Researcher: The starting design is a 71-residue minibinder: QKIYSRKKYDFLAAEITLIDVTEDGIGIWDLEFVFRHKKTGELVSVTFEEEILSLKDLEFLIDDYIDRANR

Its target is a PemK-like, MazF-like toxin of a type II toxin-antitoxin system: MAQRIVRRGSIVLVRYPFTDLSNTKVRPAVVLTPDHLIRRLDDVLCLFVSSSIPAELLPTDFILEPGNSSFPGAGLKYRSVFRTHKLALLDKSLVLRVLGELDRDLMNEIEERLQIVLGL

Predicted structure:
């Protein structure tokens, strides 16, 4: 059985290792690491995805609406926020499976916001 | 000085949060690293705040901290 390959823009399900009760929490995340580095590194750089929309959004937040024509490809169930000021570097063993992929248009939205966060 | 730094821990995760930007454009970042003790499986987290003048290569910064923690 072929497993979907993890690449930049993949929405993956990950297990985040907290040191408290939440260490069993499983969360979706988008992979940011360029494809050529994914194959060489033990880790992947990601953004967590959340259906818990904050009361106050920042200019660097991106909301993916279920009505967006690109939403079905992402493999997410609900309206989701990508908070580009919160990055995570995750050991690949924490990646459980691929849920979907953001298309080029959605990745552009995230990349524009990351440029602001990173001062690029 | 750190007796557990080099061969006893696996790196698992880092969370990196931009928490402030100074008037001069310097980012202030909160970094949390999580490690697993190879023998016991115990999870350990450490937290740092860093001023970063320019983030041209965030992965190099992250890699540097990971390397130091494993020394």

How does the binder sit?

Modeller: All structures and binding outcomes here are computed, with no experimental support. The binder's first strand pairs with a target strand, with backbone hydrogen bonds from Leu12, Ala14, Ile16 and Leu18 to target Asp91, Leu89, Leu87 and His85, respectively. Its sheet also meets the target loop around Pro17, while its helix touches target Leu89 and Leu118.

Researcher: Each round builds on the best design so far, the parent. What does A14M+I16N+E32I do?

Modeller: It is predicted to be severely damaging. No reliable binding mode emerges. Binder Ile16 rested against target Leu87, so a polar asparagine may suit that spot poorly, though the mutations cannot be separated.

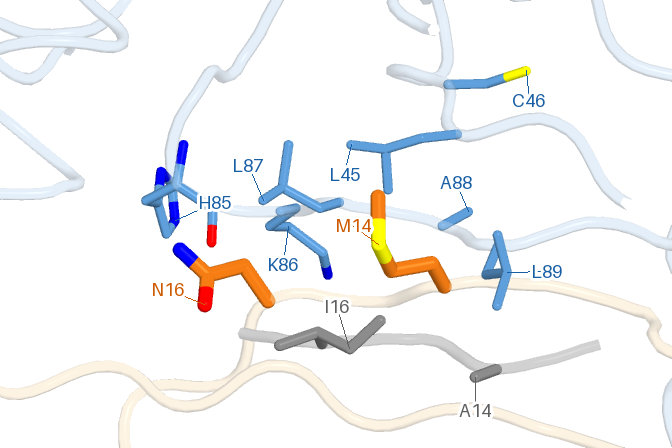
I16N and A14M overlaid on the parent's pose near target Leu87 and Leu89, with old side chains gray, new ones orange and target residues blue. Here and below, any dashes link polar atoms that lie close in one sampled model; the text goes by what most predictions agree on, which may be fewer bonds.

Researcher: And I16K+L55I+I62N?

Modeller: This is a far poorer predicted binder, with no dependable placement. The replaced side chains touched target Leu87, Leu118 and Leu89, respectively, and adding charge and polarity to that greasy surface is plausibly costly.

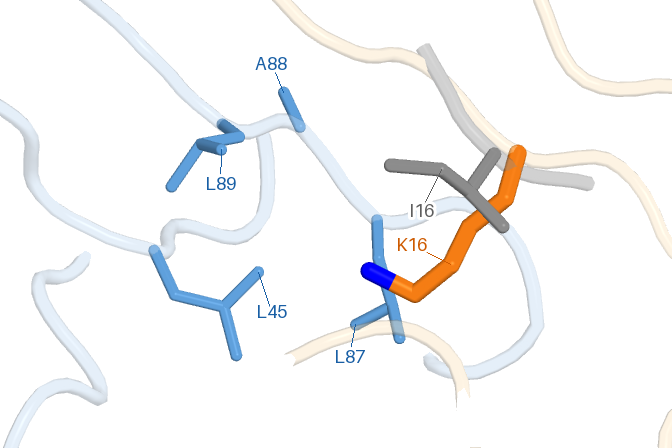
I16K overlaid on the parent's pose beside target Leu45, Leu87 and Leu89.

Researcher: What about A14V+E32R+L55A?

Modeller: It is predicted to bind more tightly and becomes the parent. Binder Val14 keeps the backbone bond to target Leu89 and adds nonpolar contact with it. On the second strand, Glu32 only grazed target Tyr16, whereas Arg32 lies against target Thr19 and hydrogen-bonds to its backbone. Helix residue Ala55 still meets target Leu118. Either new interaction could contribute.

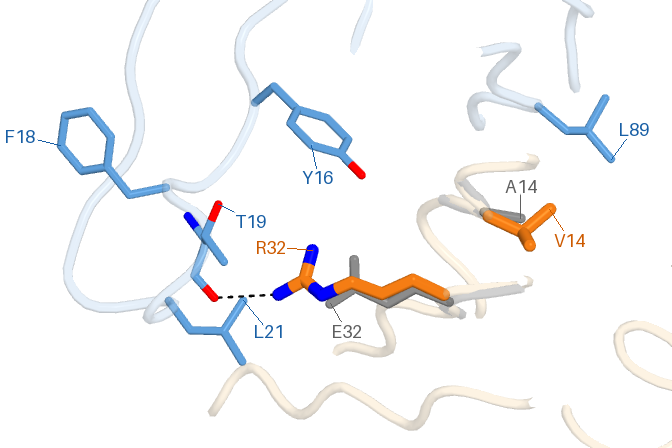
A14V and E32R with target Tyr16, Thr19 and Leu89.

Researcher: How does V14L+I16L+R32E fare?

Modeller: It is predicted to bind more weakly. Binder Leu16 preserves the contacts with target Leu87, but Leu14 holds target Leu89 only through the backbone, and Glu32 gives up target Thr19. Those losses may explain the decline.

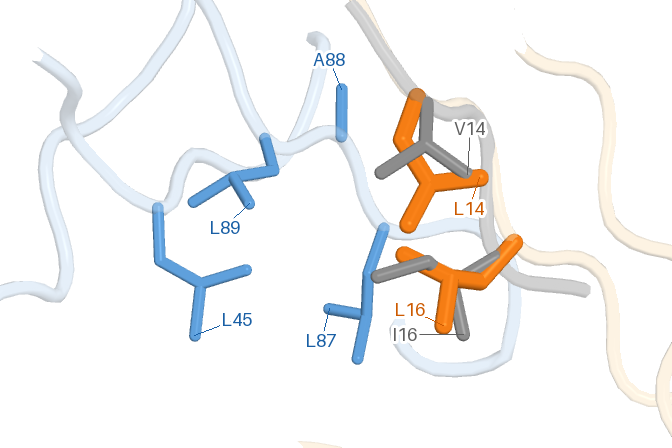
I16L and V14L beside target Leu87 and Leu89.

Researcher: What comes of L12V+A13M+L18S?

Modeller: Predicted binding is much weaker, and the binder's position becomes uncertain. These first-strand positions touched target Leu94, Tyr16 and Val117, respectively. Shortening both leucines may loosen the ends of the paired strand.

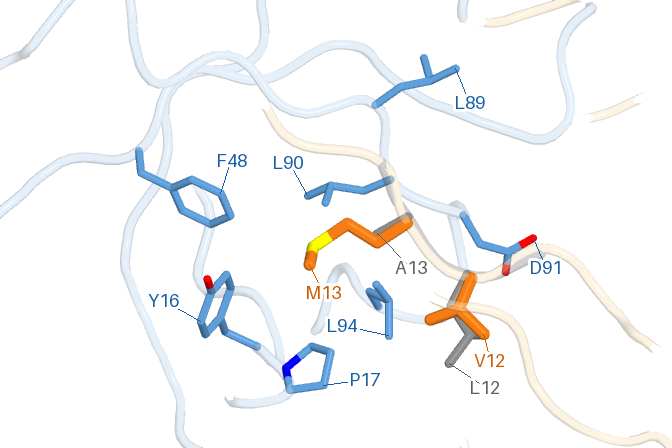
L12V and A13M near target Tyr16, Pro17 and Leu94.

Researcher: And L12M+V14M+R32V?

Modeller: It is predicted to be highly damaging. Both methionines retain their predecessors' contacts, while binder Val32 touches target Phe18 instead of bonding to Thr19. Losing that bond may matter, but the contacts hardly explain so large a drop.

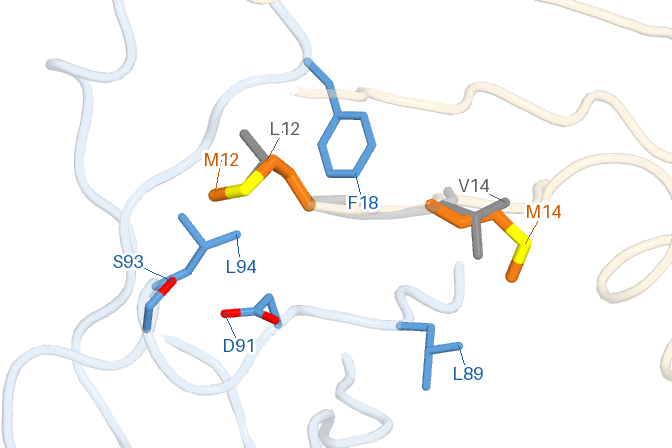
L12M and V14M with target Leu89, Asp91 and Leu94.

Researcher: What happens with I16V+L18M+S45N?

Modeller: The result is a poorer predicted binder. Binder Val16 still meets target Leu87, and third-strand Asn45 makes fuller contact with target Leu21. However, binder Met18 loses target Val117 and Arg32 loses its bond to the target loop, which may outweigh that gain.

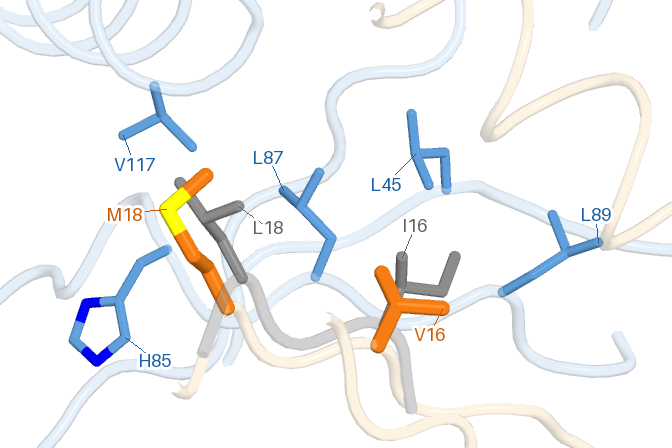
I16V and L18M near target His85, Leu87 and Val117.

Researcher: How about L12F+I16K+L43V?

Modeller: It is predicted to bind far more weakly, and no convincing complex forms. Lysine again replaces a hydrophobic partner of target Leu87. The other mutations could also disturb contacts, at target Leu94 for binder position 12 and target Pro17 and Leu21 for position 43.

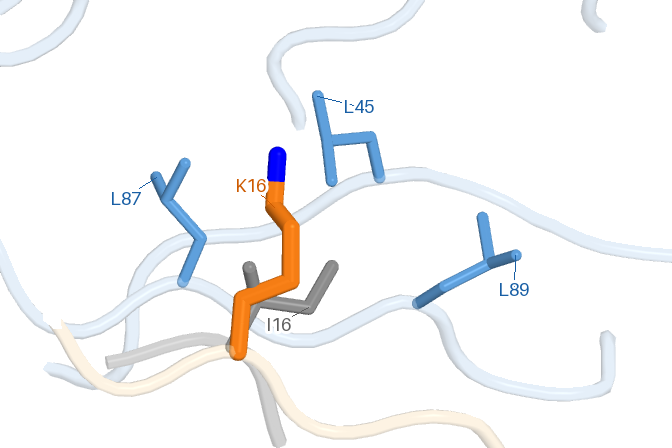
I16K superimposed on the parent's pose near target Leu87 and Leu89.

Researcher: What does F11W+L18F+R32K give?

Modeller: A much poorer predicted binder. Binder Trp11 extends its contact from target Leu89 to Asp43 and Asp91. But Phe18 trades target Val117 for contact with His85, Lys32 finds no stable partner, and Val14 loses its side-chain contact with target Leu89. The larger ring apparently cannot compensate.

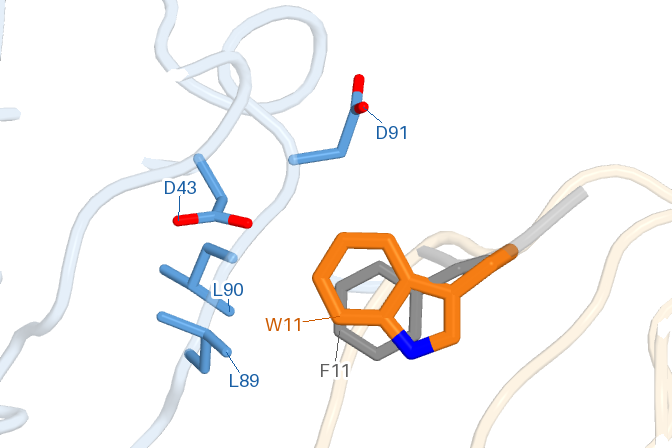
F11W with target Asp43, Leu89 and Asp91.

Researcher: And V14L+E51D+A55L?

Modeller: This round is predicted to be damaging. Binder Leu14 again loses side-chain contact with target Leu89, and Leu55 loses target Leu118, while position 51 stays off the interface. A bigger hydrophobic residue need not fit more closely.

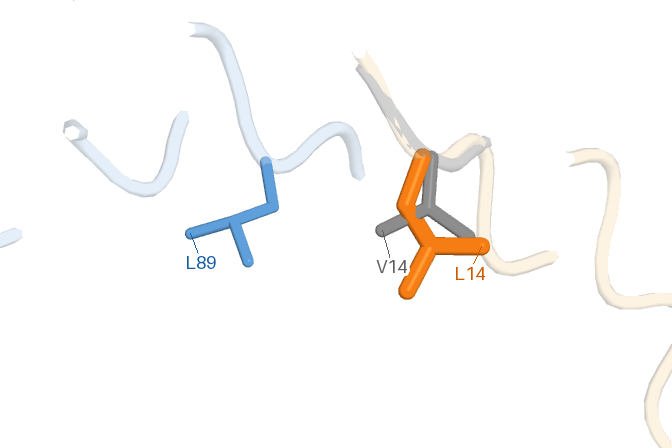
V14L beside target Leu89.

Researcher: What is the effect of V14Q+T17E+W29F?

Modeller: Modelled binding weakens sharply, leaving no trustworthy arrangement. Glutamine puts a polar group by target Leu89, and phenylalanine may cover target Val117 and Leu118 less well than binder Trp29 did. Binder Thr17 touched target Lys86, but offering that lysine an opposite charge does not rescue the combination.

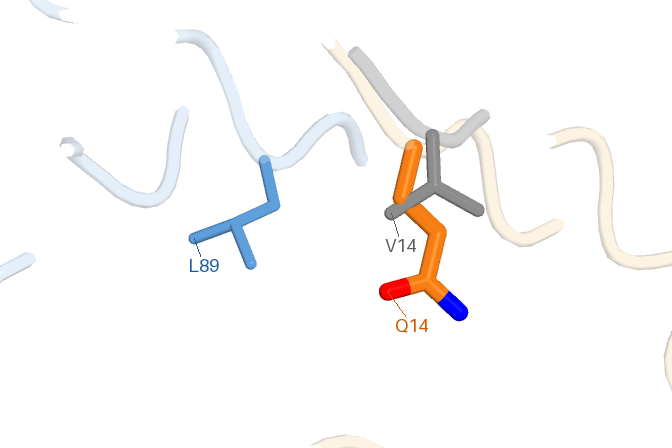
V14Q beside target Leu89.

Researcher: How does A13V+E15V+I62F do?

Modeller: It is predicted to be strongly damaging. Binder Val13 adds contacts with target Pro17 and Leu90, and Phe62, like the isoleucine, only brushes target Leu89. Binder Val15 cannot make glutamate's hydrogen bond to target Tyr16, and Arg32 loses its bond to target Thr19, suggesting that these polar links matter.

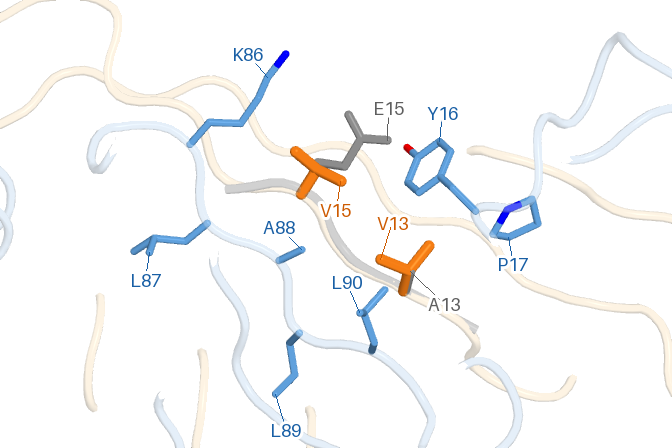
A13V and E15V with target Tyr16, Pro17, Lys86 and Leu90.

Researcher: What about L12K+I16V+R32E?

Modeller: It is a far poorer predicted binder and cannot be placed reliably. The mutations put charge near target Leu94, shrink the partner of target Leu87 and remove the arginine that held the target loop. Any could contribute.

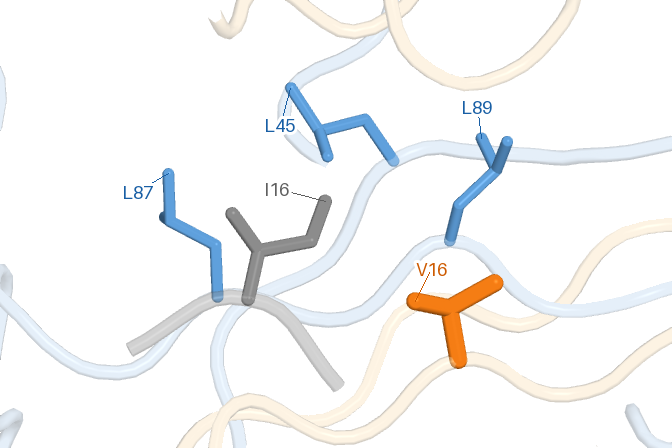
I16V overlaid on the parent's pose near target Leu45, Leu87 and Leu89.

Researcher: And V14Y+L18T+S45M?

Modeller: It is expected to bind much more weakly, with no well-defined docking. Tyrosine may be too bulky beside target Leu89, and threonine too short for target Val117. Binder Ser45 only skimmed target Leu21, so methionine's role is unclear.

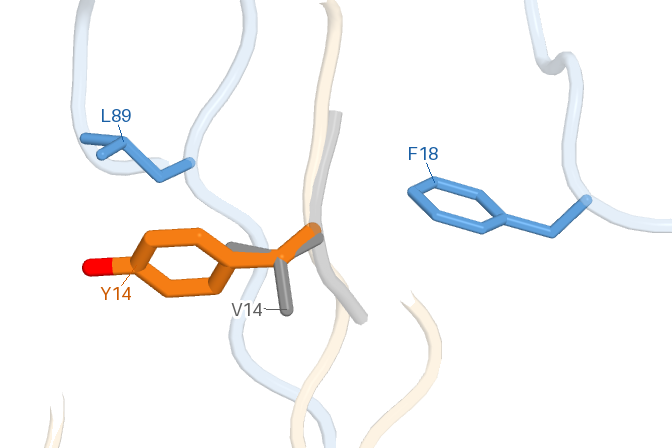
V14Y near target Phe18 and Leu89.

Researcher: What does L18R+I52V+I66R do?

Modeller: It is predicted to be highly advantageous and becomes the parent. Binder Arg18 keeps leucine's backbone bond to target His85 and its contact with target Val117, and adds a hydrogen bond to that valine's backbone. On the helix, Ile66 scarcely reached target Asp43 and Leu89, whereas Arg66 forms a salt bridge with the first and leans on the second. Arginine's greasy stem and charged tip plausibly suit both sites, though neither mutation is tested alone. Binder Val52 makes no lasting contact, and the sheet gains contacts with target Phe18.

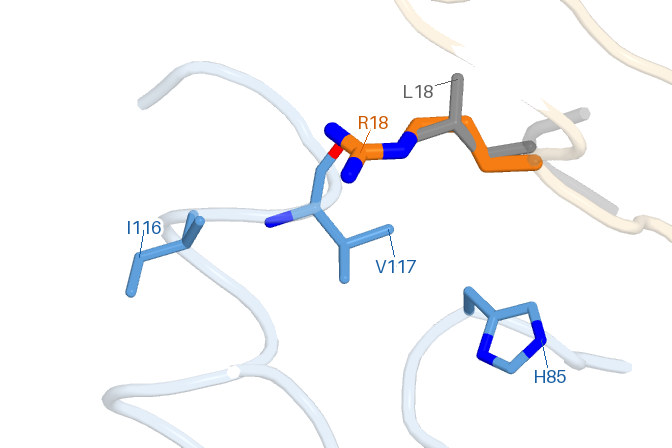
L18R with target His85, Ile116 and Val117.

Researcher: How about I16L+D30E+V44A?

Modeller: It is predicted to be tolerated, with binding about unchanged, so the parent stays. Binder Leu16 engages target Leu87 as isoleucine did. Position 30 remains off the interface and position 44 only grazes target Leu21, which fits the neutral result.

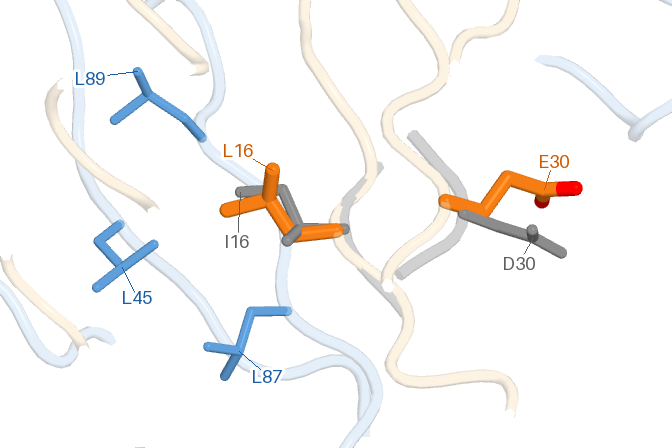
I16L and D30E, shown with target Leu45, Leu87 and Leu89.

Researcher: And V14L+R18L+R66I?

Modeller: It is predicted to bind far more weakly. The hydrogen bond to target Val117 and the salt bridge to target Asp43 disappear, and binder Leu14 and Ile66 both lose close side-chain contact with target Leu89. This supports a role for the arginines, although V14L may share the blame.

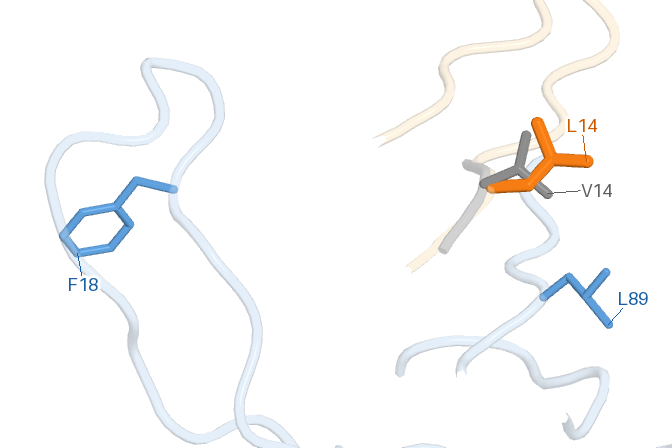
V14L near target Phe18 and Leu89.

Researcher: Which design is best overall?

Modeller: The one carrying A14V+L18R+E32R+I52V+L55A+I66R, a far better predicted binder than the start, with a confidently modelled interface: QKIYSRKKYDFLAVEITRIDVTEDGIGIWDLRFVFRHKKTGELVSVTFEEEVLSAKDLEFLIDDYRDRANR

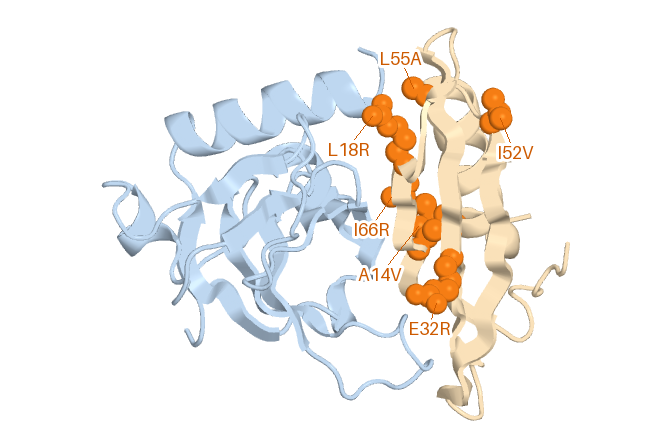
The whole final complex, with the target pale blue, the binder pale orange and side chains that differ from the start as orange spheres.

Researcher: What does this target want from a binder?

Modeller: The predictions favor a strand whose positions 12, 14, 16 and 18 pair with the target backbone from Asp91 to His85. Since mutations came in groups, individual preferences are inferences. Nonpolar side chains suit the target's leucines: binder Leu12 against target Leu94, compact Val14 against target Leu89, and isoleucine or leucine at 16 against target Leu87, with Trp29 covering target Leu118.

Around that core, they favor specific polar links: binder Arg18 to the backbone of target Val117, Arg66 to target Asp43, Glu15 to target Tyr16, and Arg32 to the target loop's backbone, at Phe18 in the final design. They disfavor combinations with polar or charged residues at binder position 16, anything larger than valine at 14, short polar residues at 18, or replacements for those arginines.